# A nanobody interface with the thioesterase PaaI

The starting design is a nanobody that lies across several strands of the Escherichia coli acyl-coenzyme A thioesterase PaaI, with its CDR2 reaching the neighbouring helices. All structures and effects on binding described here come from computation, and none has been measured.

Target sequence: SHKAWQNAHAMYENDACAKALGIDIISMDEGFAVVTMTVTAQMLNGHQSCHGGQLFSLADTAFAYACNSQGLAAVASACTIDFLRPGFAGDTLTATAQVRHQGKQTGVYDIEIVNQQQKTVALFRGKSHRIGGTITGEA

Starting nanobody: QLQLVESGGGLVQAGGSMRLSCAASGTLDIALMGWHRQAPGKQRELVAKIGPFNIQYDDSVKGRFTISRDNTKNTVYLQMNSLKVEDTAVYYCAAITAEIPYLTYWGQGTQVTVSS

A model of the two together, with the target as the first chain:
């Protein structure tokens, strides 16, 4: 939706983490975000696969854009991640975030990371907490 | 379906410049385009990508290569300046679609050879 994209633009402007990781947003709707990242050599752990922290950051970014997509400012209160397949340098990873439940103050979102072969790399669940105020400053 | 056709590759002397183009055709909307390269005996690696919010370059090409995109033509360009022998590789155009399942499509590749 137009509002979801407006909120994404406002958030991305100052998102130093997403910019540094090369994360881009390729789809937005209410309670929904799709982001993508290419695994670089600097993201690899000692086993030459994508560091779990980088996978967490990708999923958390998708989660953040999804839970803020309606304009009410929200932060993560709890997250869990399951690592199912390694990512490798050169992989294009896509994280899709979908709302499962949105109450007045808290929400639950599922995020799946897939690689360029559409194989699941990680599953992530985030719990959001609305902190008051809006993303754009407009009510 | 999406087809990607690269052009502009060839032989160039070190220190020279070259511009690659990749035109996308088909019925799918494109969210992000980019260039990867594969030198003999090496794995394919990201060179540059351009999306709705971000432009990213590999550290080895930063300051020498420039990616740009003409959304009206669904075409991505890679301007390569100050070429080095180490830039010799097959360069592949890539595109990620804007629709589920957000597939990555690849071109057939174009050879870039930098001679000393």
């Amino acid at each position: 939706s137009h509002k979801a994209w407006q909120n994404a633009h406002a958030m991305y402007e100052n998102d130093a983490c997403a910019k540094a990781l090369g994360i881009d947003i390729i789809s937005m709707d209410e309670g929904f975000a799709v982001v993508t990242m290419t695994v670089t050599a600097q993201m690899l752990n000692g086993h030459q696969s994508c560091h779990g922290g980088q996978l967490f950051s990708l999923a958390d970014t998708a989660f953040a854009y999804a839970c803020n997509s309606q304009g009410l400012a929200a932060v993560a209160s709890a997250c869990t991640i399951d690592f199912l397949r390694p990512g490798f340098a050169g992989d294009t990873l896509t994280a899709t975030a979908q709302v499962r439940h949105q109450g007045k103050q808290t929400g639950v979102y599922d995020i799946e990371i897939v690689n360029q072969q559409q194989k699941t790399v990680a599953l992530f669940r985030g719990k959001s907490h609305r902190i008051g105020g809006t993303i754009t400053g407009e009510a | 379906q999406l087809q990607l056709v690269e052009s502009g590759g060839g032989l160039v002397q070190a220190g020279g410049s070259m511009r690659l183009s990749c035109a996308a055709s088909g019925t799918l909307d494109i969210a992000l385009m980019g260039w990867h390269r594969q030198a003999p005996g090496k794995q394919r690696e990201l060179v540059a990508k351009i999306g709705p919010f971000n432009i990213q370059y590999d550290d080895s090409v930063k300051g020498r290569f420039t990616i740009s995109r003409d959304n009206t033509k669904n075409t991505v360009y890679l301007q390569m300046n100050s070429l080095k022998v180490e830039d010799t590789a097959v360069y592949y155009c890539a595109a990620i679609t804007a629709e589920i399942p957000y597939l990555t499509y690849w071109g057939q590749g174009t050879q870039v050879t930098v001679s000393s």

Numbering is sequential along each chain, without an antibody scheme. Residues belong to the nanobody unless marked as target or PaaI residues.

In CDR2, Phe53 nestles among target Trp5, Ala8, His9, Tyr12 and Ile25. Asn54 hydrogen-bonds to target Tyr12, the backbones of Phe53 and Asn54 to target Asp24, and Lys49 to the backbone of target Gly22. Ala31 of CDR1 rests on PaaI Ile26, and framework Leu46 on PaaI Thr38. In CDR3, Ile96 meets target Thr36 and Thr92, Tyr102 covers target Ile26, Ser27 and Val34, and Pro101 and Leu103 engage target Gln118.

## The rim and the threonine patch

The first candidate combines Gln56Tyr, Ile96Leu, Ile100Met and Thr104Pro, and ranks about level with its parent, the best design so far. Tyr56 in CDR2 settles against target Leu21, Gly22 and Thr40, and Pro104 against target Gln116. Leu96 keeps the old contacts, and position 100 still has no steady partner. Tyr102 loses its packing, which may cancel the additions. The starting design remains the parent.

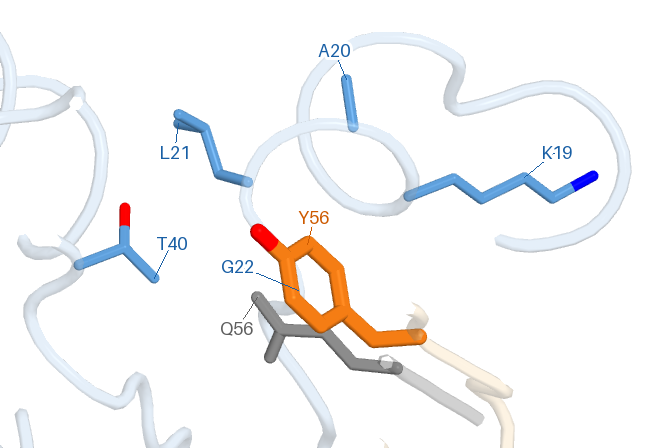
Gln56Tyr beside target Leu21, Gly22 and Thr40, with the old side chain gray, the new one orange and target residues blue. In every panel, a dashed line is a polar contact in that particular model; the description keeps to bonds found in a majority of the models.

With Thr97Leu and Leu103Val in CDR3, predicted affinity decreases. Position 97 only grazes target Ile26 either way, while the shorter Val103 nearly loses target Gln118. Ile96 also leaves target Thr36 and Thr92, so thinner packing is a plausible cause. Neither substitution is kept.

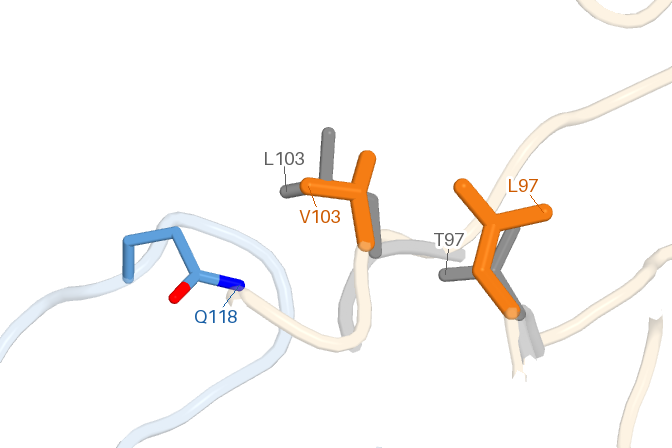
Leu103Val and Thr97Leu, shown with target Gln118.

## CDR2 at the helices and the end of CDR3

Asn54Arg with Gln56Asn gives a large predicted loss. Arg54 lies along target Tyr12 and Lys19, giving up the asparagine's hydrogen bonds and bringing two positive charges together. Position 56 stays marginal, and the Phe53 backbone loses its bond to target Asp24. In this parent, the new packing apparently cannot repay those costs.

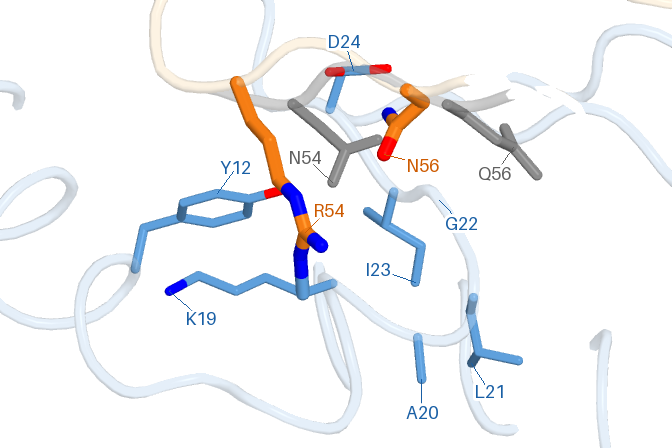
Asn54Arg and Gln56Asn near target Tyr12, Lys19, Gly22 and Asp24.

The candidate carrying Asn54Tyr and Thr104Ala ranks far lower. Tyr54 packs against target Tyr12 and hydrogen-bonds to target Asp24 and the Ile25 backbone, while Ala104 has no lasting contact. The whole pose shifts, separating Leu46 from target Thr38 and breaking the Lys49 bond to target Gly22. The ring may fit only at the expense of other anchors.

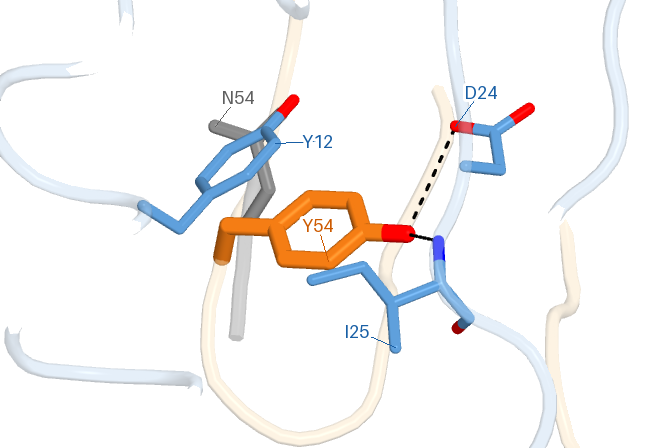
Asn54Tyr with target Tyr12, Asp24 and Ile25, the old binder superimposed on the new pose.

Lys49His and Phe53Arg together are predicted to destabilize the complex greatly. No reliable pose emerges, so the new contacts cannot be read. The pair removes both the lysine that bonds to target Gly22 and the ring in a largely nonpolar pocket, where arginine would probably fit poorly. Their separate effects are unknown.

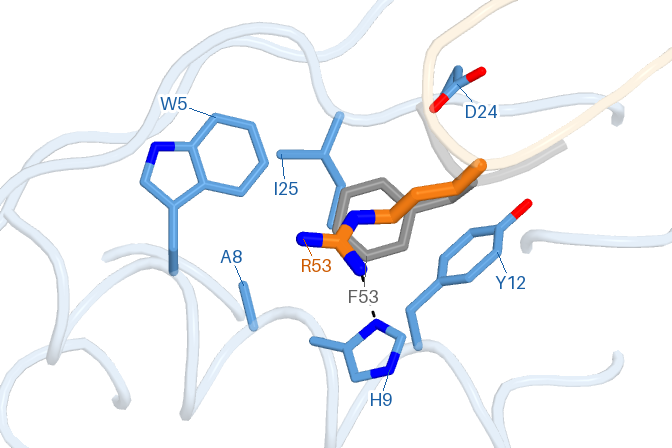
Phe53Arg with target Trp5, Ala8, His9, Tyr12 and Ile25.

Pro52Ile and Leu103Pro, again made on the starting design, bring a predicted gain. Pro52 only skimmed target Asp24 and Ile25, whereas Ile52 reaches the indole of target Trp5, a natural hydrophobic partner. Target Asp24 trades its bonds to the CDR2 backbone for a Lys49 salt bridge and Leu32 packing. Pro103 lets go of target Gln118, so the benefit more likely arises around CDR2. This candidate becomes the parent.

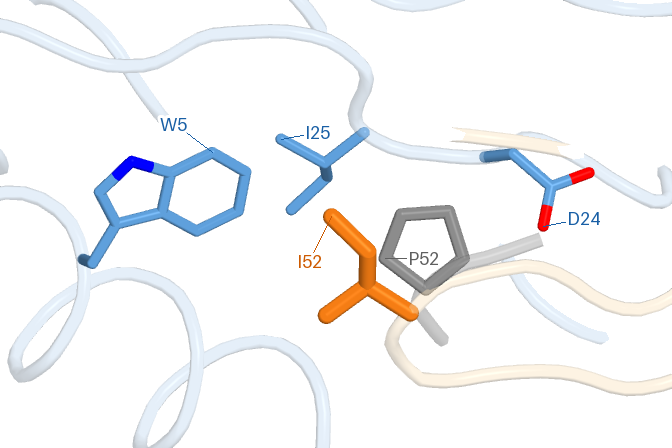
Pro52Ile beside target Trp5, Asp24 and Ile25.

Adding Asn54Arg, Gln56Asn, Pro103Val and Thr104Pro increases predicted affinity slightly, and all four carry forward. Arg54 again lies on target Tyr12 and Lys19, and Asn56 loosens the contact with target Gly22. Val103 now packs against target Gln116 and Gln118, Pro104 against target Thr92 and Gln116, and the Tyr102 backbone bonds to target Thr94. The same CDR2 pair fared badly before. Better CDR3 packing may compensate, or the pair may cost less with the backbone bonds to target Asp24 already gone.

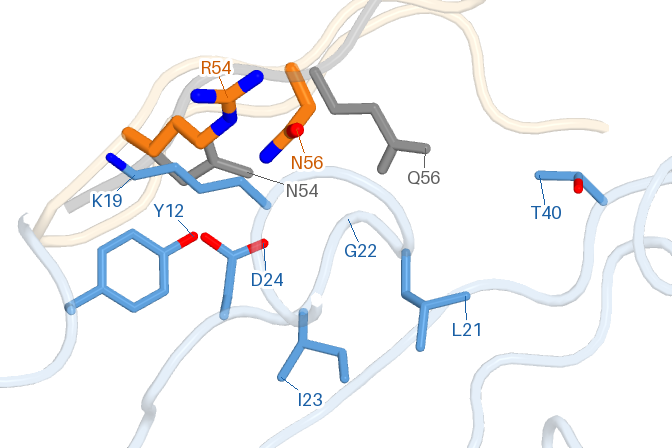
Asn54Arg and Gln56Asn among target Tyr12, Lys19, Gly22, Asp24 and Thr40.

Arg54Trp plus Thr97Val produces a large predicted loss. Trp54 keeps the same partners, target Tyr12 and Lys19, without the charge repulsion, and Val97 stays peripheral. However, Leu32, Ile96 and Tyr102 lose contact with target Ile26, Thr36 and Ser27 respectively, suggesting poorer seating on the strands.

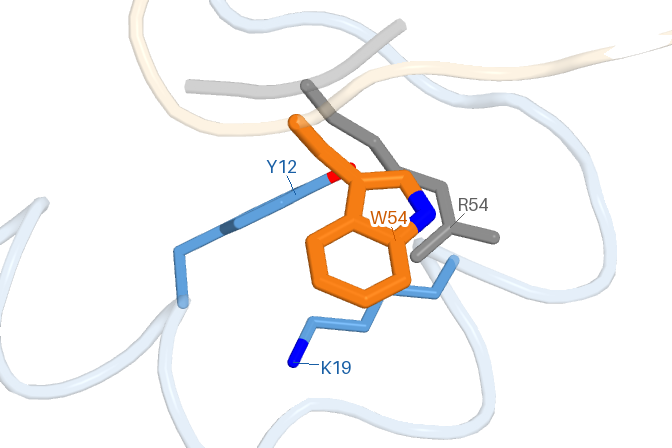
Arg54Trp against target Tyr12 and Lys19.

## Along the CDR3 loop

Swapping neighbours through Val103Pro and Pro104Val lowers the ranking. Pro103 only brushes target Gln118, and Val104 holds target Thr92, but neither packs against target Gln116. Leu32 and Ile96 also slip off target Ile26. The composition is unchanged, so the placement of the rigid proline seems to matter.

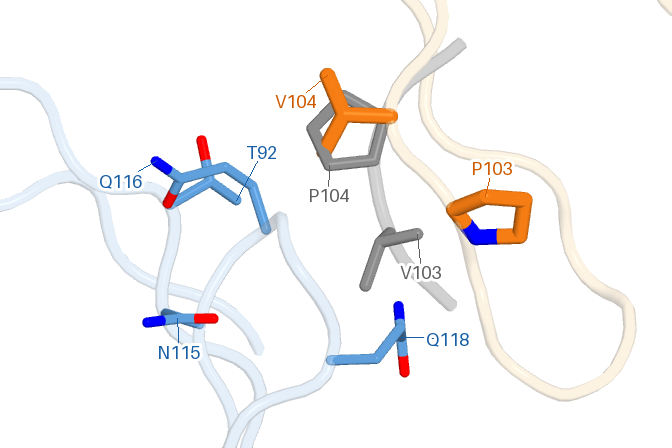
Val103Pro and Pro104Val near target Thr92, Gln116 and Gln118.

Ala98Ser and Ile100Pro yield a slight predicted gain and enter the parent. Position 98 remains at the fringe of target Ile26 and Ser27, and position 100 has no steady contact before or after. The contacts do not explain the gain, although proline might stiffen the loop.

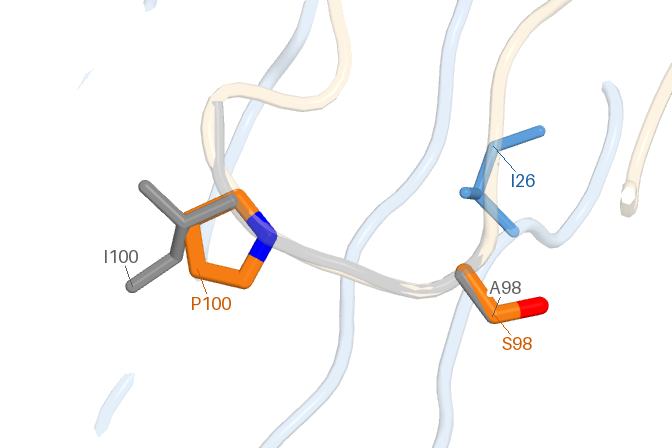
Ala98Ser and Ile100Pro, shown with target Ile26.

## Around PaaI Asp24 and Ile26

With Leu32Arg and Asn56Lys, predicted affinity decreases sharply. Arg32 in CDR1 forms a salt bridge to target Asp24 but abandons leucine's hydrophobic contact with target Ile26, and Lys56 finds no stable partner. Lys49 loses its bond to target Gly22 and its packing on target Asp24, so the arginine may be competing for an acid that is already paired.

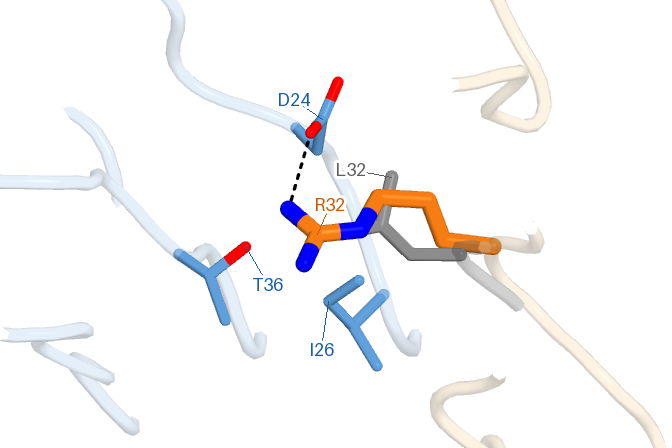
Leu32Arg beside target Asp24, Ile26 and Thr36.

Ala31Tyr combined with Arg54Tyr ranks lower. Tyr31 keeps target Ile26 and adds target Trp5. Tyr54 still lies on target Tyr12 and Lys19 but lacks the hydrogen bond that Arg54 makes to that lysine's backbone in this parent. The missing bond or the added bulk could be responsible.

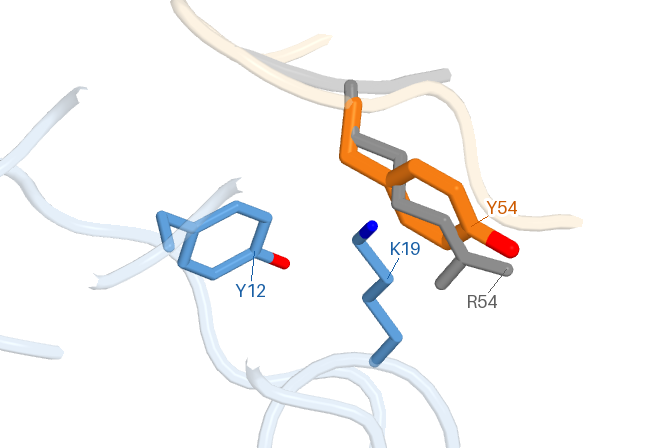
Arg54Tyr against target Tyr12 and Lys19.

Lys49Asn and Gly51Asn are predicted to destabilize the complex. Both CDR2 asparagines hydrogen-bond to target Asp24, which Gly51 hardly reached, but the lysine's salt bridge and its bond to target Gly22 disappear. Although Arg54 takes over a salt bridge to target Asp24, short neutral amides seem a poor exchange for lysine's reach and charge.

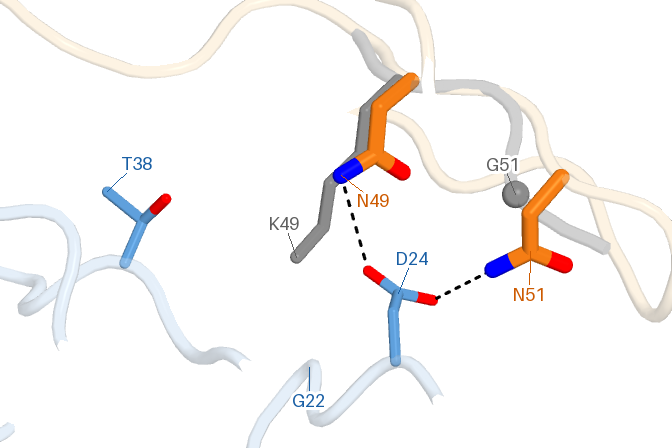
Lys49Asn and Gly51Asn with target Gly22, Asp24 and Thr38.

## The CDR3 and CDR2 flanks

Pro104Asp alone causes a large predicted loss. Aspartate adds a hydrogen bond to target Thr92 but gives up target Gln116. Farther away, Leu32, Leu46 and Lys49 lose packing against target Ile26, Thr38 and Asp24 respectively. Proline probably supplies both a compact nonpolar surface and a loop shape that helps seat the nanobody.

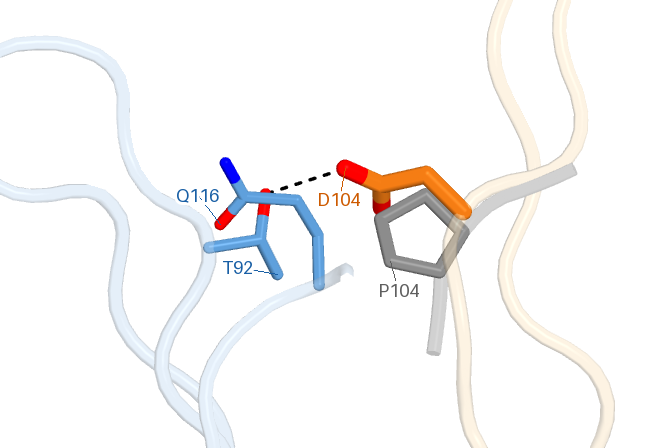
Pro104Asp beside target Thr92 and Gln116.

Arg54Asn and Val103Leu restore two starting residues and leave predicted affinity essentially unchanged, so the parent stays. Asn54 exchanges contact with target Lys19 for a hydrogen bond to target Tyr12, while Asn56 picks up the bond to that lysine's backbone. Leu103 covers the same target glutamines as valine. The two arrangements appear comparable here.

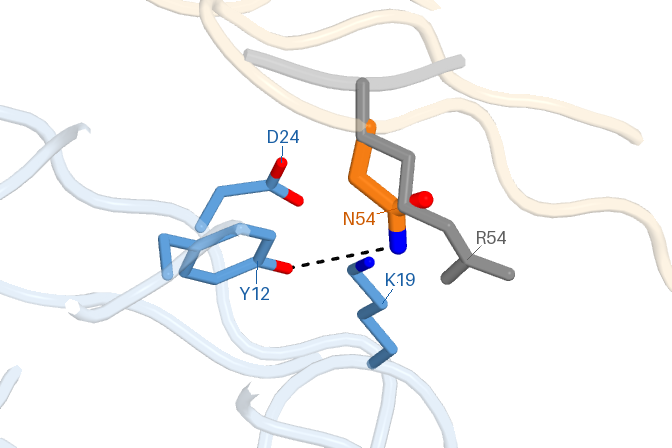
Arg54Asn near target Tyr12, Lys19 and Asp24.

The single substitution Ile52Gly ranks lower. Without a side chain, position 52 loses target Trp5, and Val103 and Pro104 also lose packing against target Gln118 and Gln116 respectively. This isolates a contribution from Ile52, plausibly through its hydrophobic contact and a backbone less flexible than glycine's.

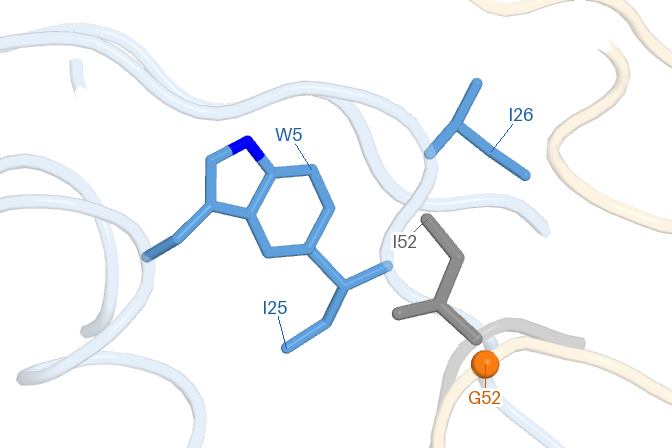
Ile52Gly with target Trp5, Ile25 and Ile26.

Ser98Met is predicted to stabilize the complex slightly and is retained. Like serine, methionine only grazes target Ile26 and Ser27, and Arg54 loses its bond to the target Lys19 backbone. Nothing in these contacts accounts for the improvement.

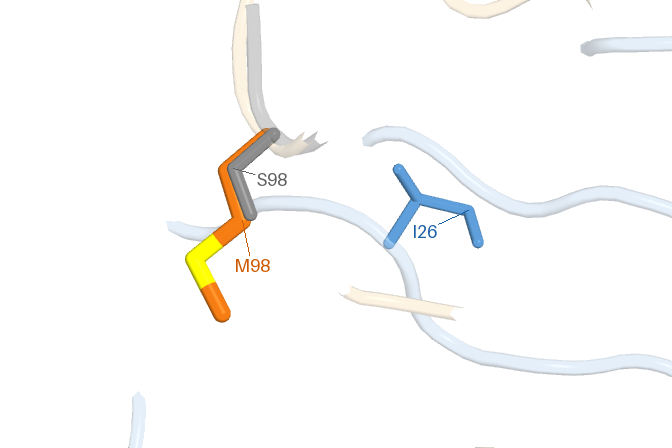
Ser98Met near target Ile26.

Together, Ile52Phe, Arg54Asn, Val103Leu and Pro104Asp give a predicted loss. Phe52 touches target Trp5 and Ile26, and Asn54 bonds to target Tyr12. Leu103 keeps only target Gln118, however, and Asp104 scarcely reaches target Thr92 and Gln116. Leu32 and Ile96 leave target Ile26. Asp104 is the likeliest cause, given its effect alone, and the value of Phe52 remains open.

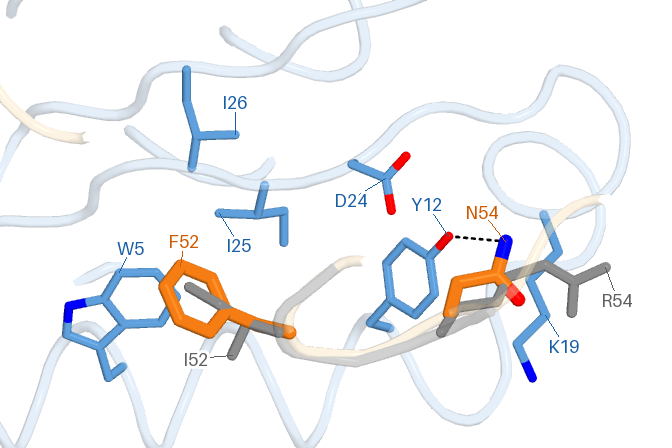
Arg54Asn and Ile52Phe among target Trp5, Tyr12, Lys19 and Ile26.

## The interface as a whole

The best design overall is the Ser98Met candidate, which ranks far higher than the start and has a confidently predicted interface. Relative to the start, it carries Pro52Ile, Asn54Arg, Gln56Asn, Ala98Met, Ile100Pro, Leu103Val and Thr104Pro.

Final nanobody: QLQLVESGGGLVQAGGSMRLSCAASGTLDIALMGWHRQAPGKQRELVAKIGIFRINYDDSVKGRFTISRDNTKNTVYLQMNSLKVEDTAVYYCAAITMEPPYVPYWGQGTQVTVSS

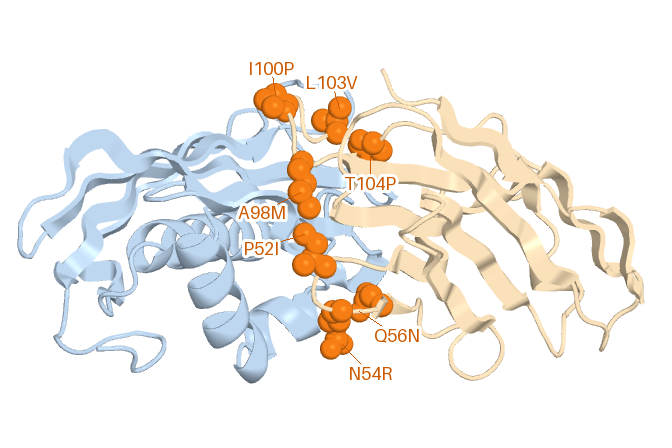
The final complex, with PaaI pale blue, the nanobody pale orange and side chains that differ from the start as orange spheres.

The predictions favor hydrophobic packing on either side of a salt bridge. At the helices, that means Phe53 in its pocket and a nonpolar side chain such as Ile52 against target Trp5. Centrally, Lys49 pairs with target Asp24 and bonds to the target Gly22 backbone, while Ala31, Leu32, Ile96 and Tyr102 surround target Ile26 and Leu46 rests on target Thr38. Near target Thr92, Gln116 and Gln118, they favor proline at 104, preceded by valine or leucine. Position 54 accommodates asparagine or, in a suitable background, arginine. Met98 and Pro100 accompany small gains with no evident contact behind them.

The predictions argue most directly against glycine at 52 and aspartate at 104. Aromatics at 54, arginine at 32 or 53, and replacements for Lys49 also rank lower, though always alongside another substitution. Across these candidates, a new hydrogen bond or salt bridge seldom brings a predicted gain when packing across the strands is lost with it.